# Designing a minibinder against CdiI

The target is CdiI, a ribonuclease toxin immunity protein from Roseateles chitosanitabidus, or possibly one domain of it. The site is an acidic surface with hydrophobic patches, formed largely by loops beside a helix.

Target sequence: MQIFPNVDSRVDEDWIVKEFFNYISEEDFVGCLSSIVNRDGCVLDEEYCLFPDLSPDGDFVGVKVGTFGNERIYSEAEFLVFLRAACGRYSEKHPEATVVISGLLSSMPWDASPGGLRSSCEF

Starting binder, 66 residues: NAEIERYAGKIANNEGWYRKAIERRERAGDDEENRRRIEKIRRELDEFLPFAMAKLRRMIEAALAQ

Predicted structure:
Amino acid sequence: MQIFPNVDSRVDEDWIVKEFFNYISEEDFVGCLSSIVNRDGCVLDEEYCLFPDLSPDGDFVGVKVGTFGNERIYSEAEFLVFLRAACGRYSEKHPEATVVISGLLSSMPWDASPGGLRSSCEF
Amino acid sequence: NAEIERYAGKIANNEGWYRKAIERRERAGDDEENRRRIEKIRRELDEFLPFAMAKLRRMIEAALAQ
């Protein structure tokens, strides 16, 4: 089941990052999340999440996300909004993963959340 | 050196992602689309590894110059 339902690439400016998270939620969400929070990134079939220091075309700032031959560079702040939303929605559908996801988010070196809040669904 | 060891670990982790993607396509079947996708992933891996290893080598050389 998709964690970002009804994504329409014709009208949704953020369709690339939403489809990326939809894909990894069906393949290996926790493994991909682990690589992402450590800034390793991940590469799957036609999907990827890349950081500059591990990219041959690494003269960008932020996070490069790709799916189906399309890519977009997100600022880290923009990407974190979608990452936290994806984690919240995934945890709702897969409660057994909640503790490991919370641990990964709290250990994430590139965002210092005040008070140690790990709320992934702040609507 | 901890920074060098971390980057080497990132290289190994990323190589692992490329190889898992190839294995997934191999398990999906032996048709023309899967062969094309596997070849594309291998080209990306062949581009990544020389780039990342060269960067690792430069990090080692810089540490030795200190």

All structures here are computed, and every effect on binding is predicted from those models rather than measured.

The binder's first helix lays Trp17 against target Gly31, Cys32 and Cys42 through Leu44, with Lys10 and Arg25 pairing with target Asp40 and Asp45. Its second helix brings Phe48 and Phe51 onto target Leu54. Each round mutates the best design so far, the incumbent, and is compared with it.

## Round 1: p.Arg24His

Predicted binding by the p.Arg24His variant resembles that of the incumbent. Arg24, on the first helix, forms a salt bridge with target Glu27, whereas histidine makes no persistent contact. That ion pair therefore seems dispensable. The starting design remains the incumbent.

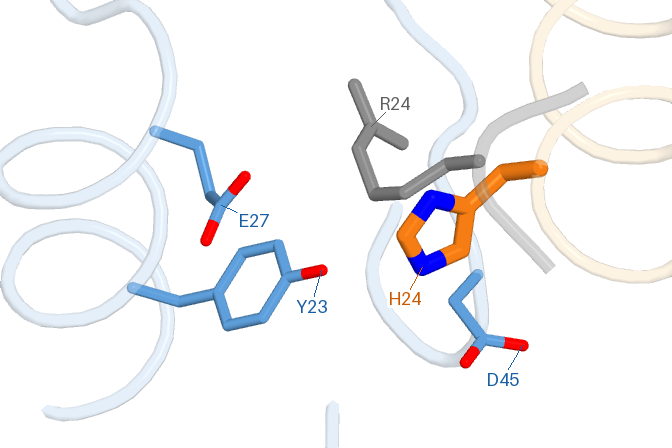
Binder p.Arg24His near target Tyr23, Glu27 and Asp45, with the old side chain gray, the new one orange and target residues blue. The close-ups each come from a single predicted structure, whose polar contacts are dashed; the description keeps to bonds found in a majority of the models.

## Round 2: p.Arg19Gln, p.Arg37His and p.Ile41Leu

Against the target, p.Arg19Gln, p.Arg37His and p.Ile41Leu together make for a better predicted binder. On the second helix, Arg37 only grazes target Asp45 and Glu46; His37 packs against both and hydrogen-bonds to the side chain and backbone of Asp45. Binder position 41 stays marginal, and position 19 has no lasting contact either way. The compact imidazole may suit this acidic loop, but its contribution is not isolated. All three mutations carry forward.

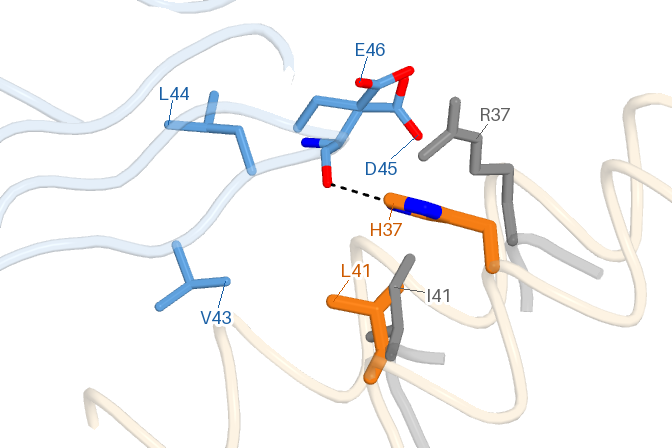
Binder p.Arg37His and p.Ile41Leu beside target Val43, Leu44, Asp45 and Glu46.

## Round 3: p.Arg24Leu and p.Lys55Phe

With p.Arg24Leu and p.Lys55Phe, the modelled complex weakens greatly, and no reliable binding arrangement emerges. Neither new side chain could reproduce the old polar contacts: Arg24 with target Glu27, and the second helix's Lys55 with the backbone of target Asp53. Round 1 casts some suspicion on Phe55, though leucine need not behave like histidine at position 24. Both are dropped.

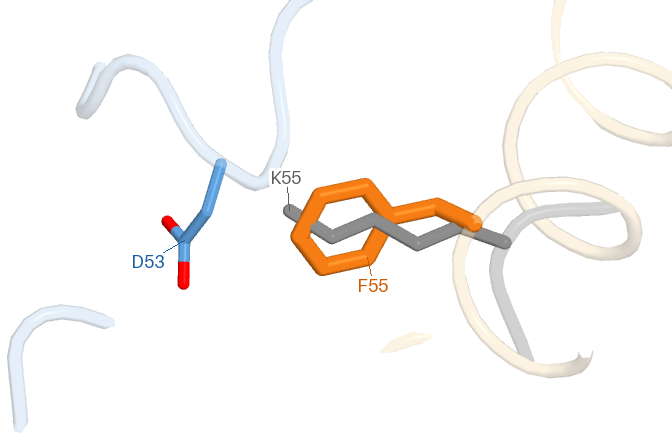
Binder p.Lys55Phe near target Asp53, with the variant superimposed on the earlier design's pose.

## Round 4: p.Asn14Arg, p.His37Arg and p.Phe51Lys

If p.Asn14Arg, p.His37Arg and p.Phe51Lys are made, the binder is expected to bind far worse. Arg14 keeps the hydrogen bond to the target Asp40 backbone and adds packing on target Val43 and Leu54, while Arg37 forms a salt bridge with target Asp45. However, Lys51 retains only target Pro56, giving up the phenyl ring's contacts with Leu54 and Ser55, and binder Lys10 and Asn13 each lose a contact with target Asp40. Extra positive charge apparently cannot compensate. The incumbent stands.

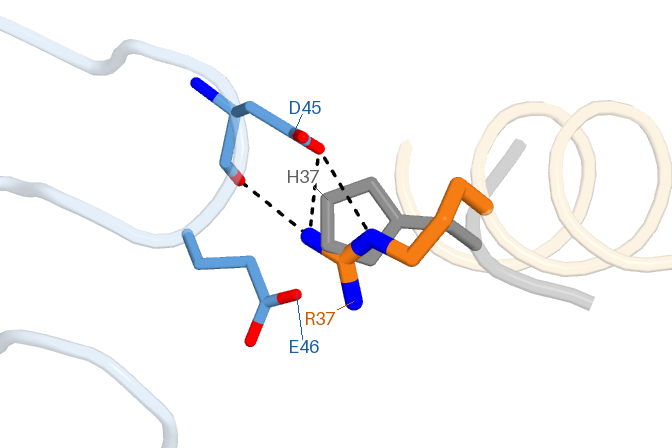
Binder p.His37Arg beside target Asp45 and Glu46.

## Round 5: p.Lys10Val and p.Phe48Leu

Predicted binding by the p.Lys10Val and p.Phe48Leu variant trails the incumbent's badly, and its placement on the target is uncertain. Lys10 normally pairs with target Asp40, hydrogen-bonds to the Asn38 backbone and, like Phe48, packs on target Leu54. Valine lacks the charge and reach, and shrinking both residues may uncover that leucine. Neither is kept.

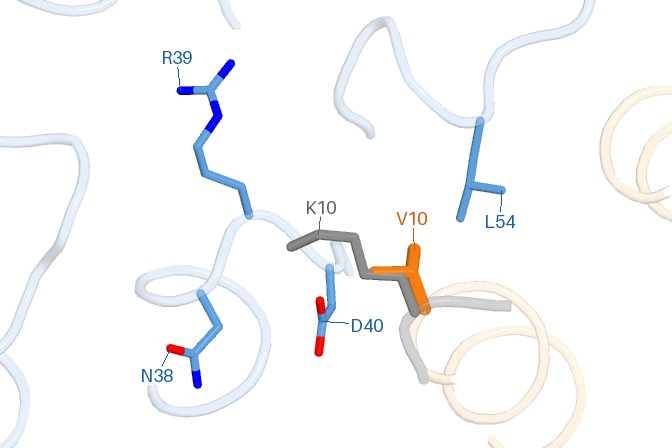
Binder p.Lys10Val near target Asn38, Arg39, Asp40 and Leu54.

## Round 6: p.Arg25Tyr

The mutation p.Arg25Tyr makes for a much worse predicted binder. In the incumbent, Arg25 reaches from the first helix to form salt bridges with target Asp45 and Glu46. Tyrosine packs on and hydrogen-bonds to Asp45, but is uncharged. Binder His37 also loses part of its grip on this loop, and a new salt bridge from binder Lys40 to target Asp45 does not rescue the design. Arginine stays.

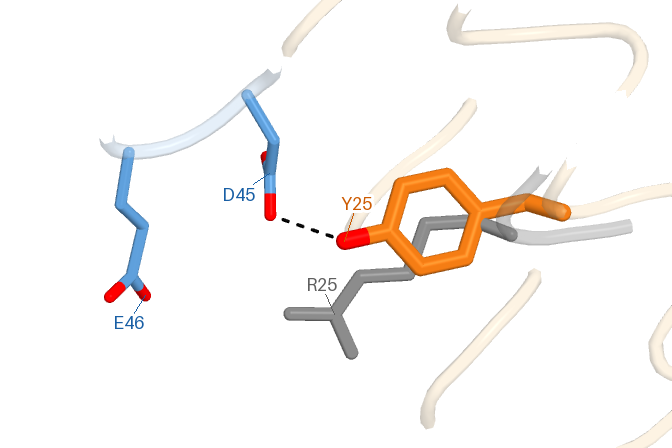
Binder p.Arg25Tyr beside target Asp45 and Glu46.

## Round 7: p.Glu26Arg and p.Pro50Glu

Owing to p.Glu26Arg and p.Pro50Glu, the complex is predicted to strengthen. Neither position holds a contact with the target before or after, so contacts do not explain the gain. Removing proline might regularize the second helix, and arginine on the first might complement the target's negative charge. The pair enters the incumbent.

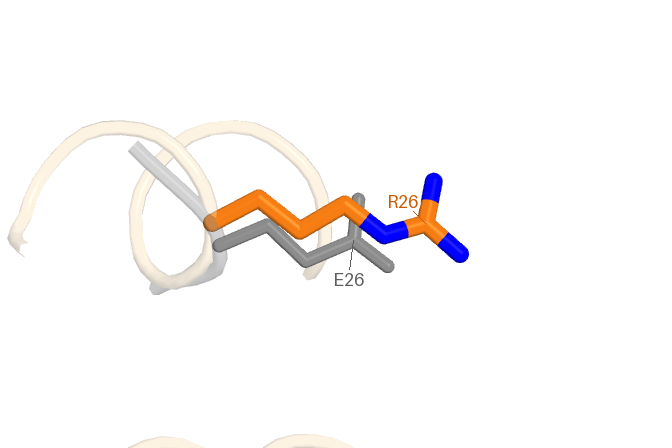
Binder p.Glu26Arg, with no target residue close enough to be drawn.

## Round 8: p.Arg25Tyr

If p.Arg25Tyr is made in this new incumbent, the binder is again expected to bind far worse. Tyrosine now merely packs on target Asp45, both salt bridges vanish, and binder His37 loses its hold on Asp45. This suggests that Arg25 both matches the loop's charge and helps seat His37. The mutation is discarded.

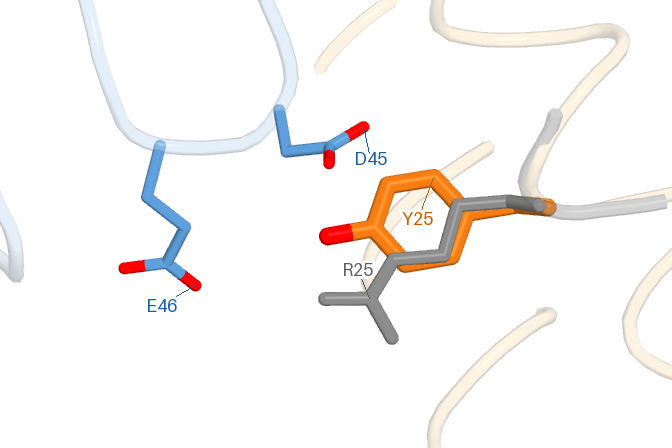
Binder p.Arg25Tyr in the updated design, near target Asp45 and Glu46.

## Round 9: p.Lys10Arg, p.Arg24Gln and p.Phe51Leu

Computed binding by the variant with p.Lys10Arg, p.Arg24Gln and p.Phe51Leu falls far behind the incumbent's. Arg10 preserves the salt bridge with target Asp40, while its backbone partner shifts from target Asn38 to Arg39. Gln24 loses target Glu27. Leu51, like lysine earlier, reaches only target Pro56, leaving Leu54 and Ser55. Losing the aromatic ring is a plausible shared cause, though unproven. None is retained.

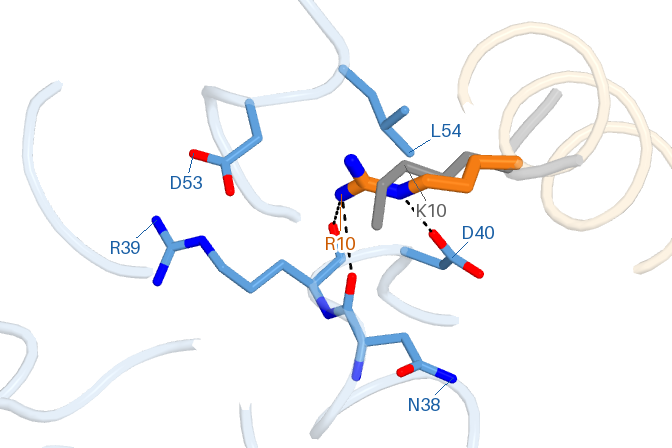
Binder p.Lys10Arg among target Asn38, Arg39, Asp40, Asp53 and Leu54.

## Round 10: p.Asn13His and p.Arg24Phe

Together, p.Asn13His and p.Arg24Phe make for a much poorer predicted binder. Asn13, on the first helix, hydrogen-bonds to target Ser35 and Asp40; histidine keeps the Ser35 bond but only packs against Asp40. Phe24 trades the salt bridge with target Glu27 for packing on target Asp45, an unfavorable neighbor for a nonpolar ring. The incumbent is unchanged.

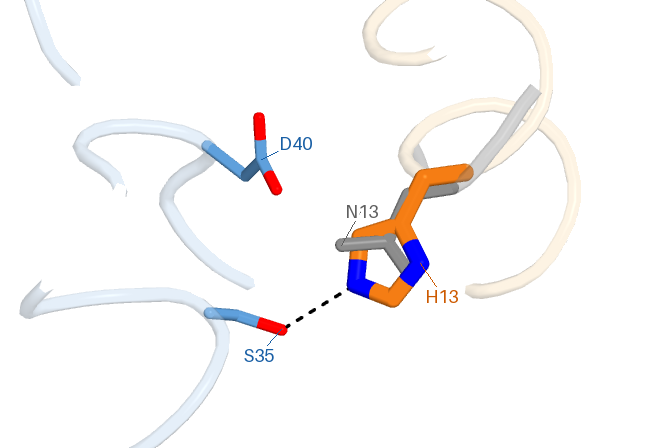
Binder p.Asn13His beside target Ser35 and Asp40.

## Round 11: p.Tyr18Leu, p.His37Phe and p.Phe51Asn

With p.Tyr18Leu, p.His37Phe and p.Phe51Asn, the modelled complex weakens sharply, leaving no trustworthy docking geometry. Tyr18 had packed on target Val43, His37 had hydrogen-bonded to target Asp45, and Phe51 had covered target Leu54 through Pro56. Phenylalanine's ring cannot supply those bonds, and asparagine offers little hydrophobic surface. Any of the three could contribute, and all are dropped.

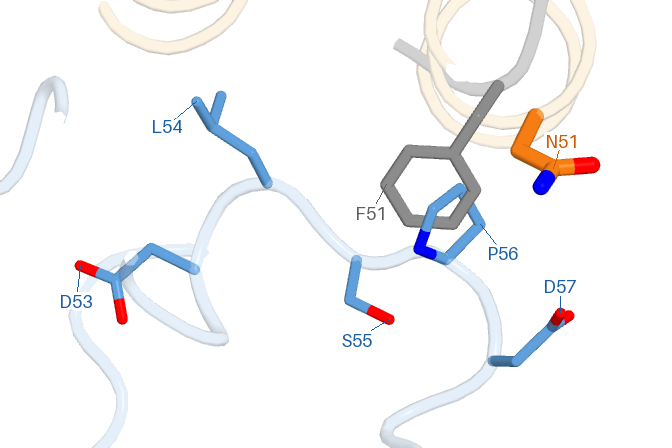
Binder p.Phe51Asn near target Asp53, Leu54, Ser55, Pro56 and Asp57.

## Round 12: p.Arg25Leu

If p.Arg25Leu is made, the binder is predicted to bind much worse. Leucine only brushes target Asp45, where arginine paired with both Asp45 and Glu46. A smaller neutral residue thus fares poorly too, pointing to charge and reach rather than simply tyrosine's bulk. Arg25 remains.

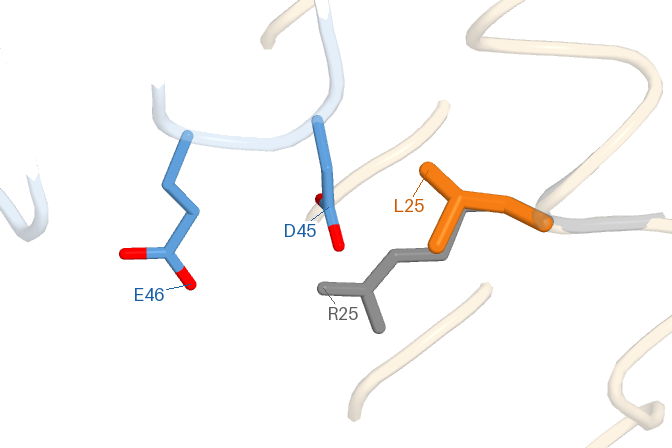
Binder p.Arg25Leu near target Asp45 and Glu46.

## Round 13: p.Asn13His

Predicted binding by the p.Asn13His variant trails that of the incumbent. Histidine again keeps target Ser35 but loses the hydrogen bond to target Asp40, and binder Lys10 stops packing on that aspartate. The smaller amide seems to fit this polar junction better, so it stays. The drop is milder than in round 10, suggesting that Phe24 added its own cost.

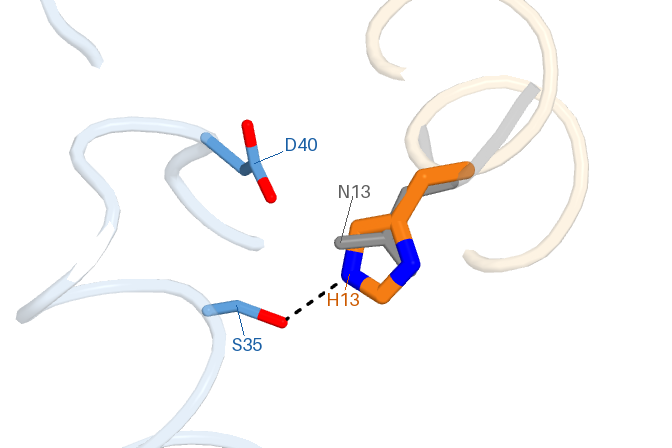
Binder p.Asn13His as a single mutation, near target Ser35 and Asp40.

## Round 14: p.Lys10Gly, p.Arg25Gln and p.Leu41Met

Against the target, p.Lys10Gly, p.Arg25Gln and p.Leu41Met make for a far worse predicted binder. Gly10 and Gln25 hardly reach the target, forfeiting salt bridges to its Asp40, Asp45 and Glu46. Met41 loses leucine's faint contacts, and binder His37 loosens from target Asp45. Removing both charged anchors probably dominates, and glycine may also destabilize the helix. The incumbent holds.

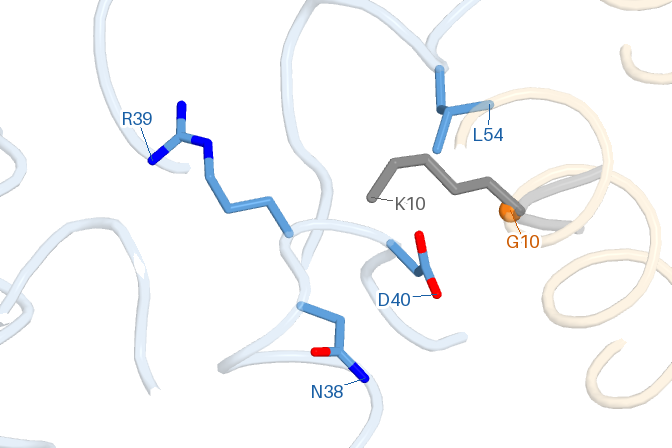
Binder p.Lys10Gly near target Asn38, Arg39, Asp40 and Leu54.

## Round 15: p.Asn14Leu

Owing to p.Asn14Leu, the predicted complex strengthens. Asn14, midway along the first helix, hydrogen-bonds to the target Asp40 backbone. Leucine gives that up to pack on target Gly41, Cys42, Leu50 and Leu54, and filling this hydrophobic pocket likely outweighs the lost bond. Elsewhere, binder Arg24 gains a hydrogen bond to target Tyr23, while binder Lys55 loses its bond to the target Asp53 backbone. Leu14 joins the incumbent.

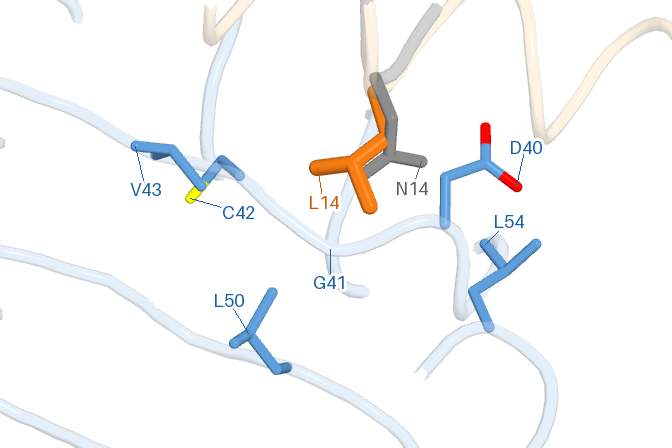
Binder p.Asn14Leu among target Gly41, Cys42, Leu50 and Leu54.

## Round 16: p.Leu14Ile

If p.Leu14Ile is made, the binder is expected to bind worse. Isoleucine keeps only target Gly41, losing Cys42, Leu50 and Leu54. The isomers are similarly hydrophobic, so shape is the likely difference: branching nearer the backbone seems to leave the pocket unfilled. Leucine is retained.

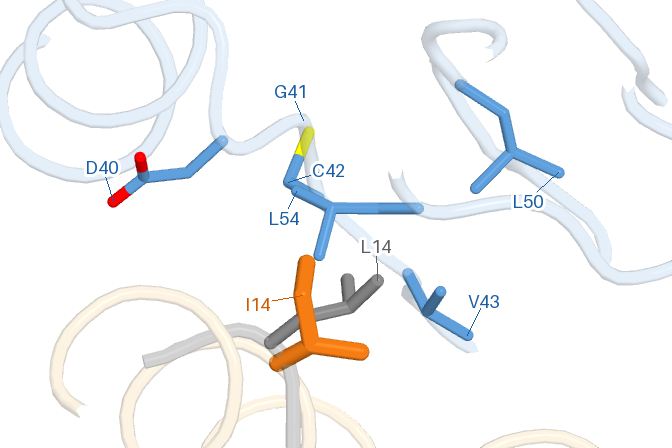
Binder p.Leu14Ile among target Gly41, Cys42, Leu50 and Leu54.

## The final design

The best design overall comes from round 15 and carries p.Asn14Leu, p.Arg19Gln, p.Glu26Arg, p.Arg37His, p.Ile41Leu and p.Pro50Glu. Its interface is confidently modelled, and it is predicted to bind far better than the starting design.

Final sequence: NAEIERYAGKIANLEGWYQKAIERRRRAGDDEENRRHIEKLRRELDEFLEFAMAKLRRMIEAALAQ

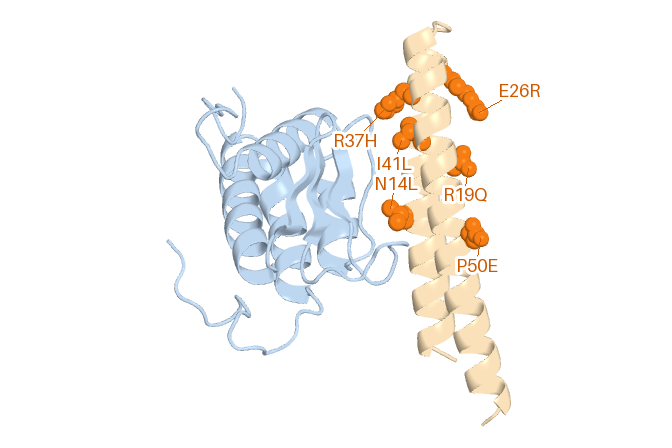
The whole final complex, with the target pale blue, the binder pale orange and side chains that differ from the start as orange spheres.

## What this target wants

The predictions favor a fitted hydrophobic center with precise polar contacts around it. Binder position 14 does best with leucine, reaching target Cys42, Leu50 and Leu54. Binder Tyr7, Trp17 and Ala21 add packing but were never mutated. The aromatic Tyr18, Phe48 and Phe51 appear worth keeping, although they were only replaced alongside other residues.

On the polar side, the models favor binder Arg25 against target Asp45 and Glu46, and binder Asn13 between target Ser35 and Asp40. Evidence from combined mutations also supports binder His37 at target Asp45 and binder Lys10 at target Asp40. The salt bridge from binder Arg24 looks optional.

The predictions argue against neutral residues at binder position 25, histidine at 13, isoleucine at 14 and, more tentatively, phenylalanine at 24 or loss of the ring at 51.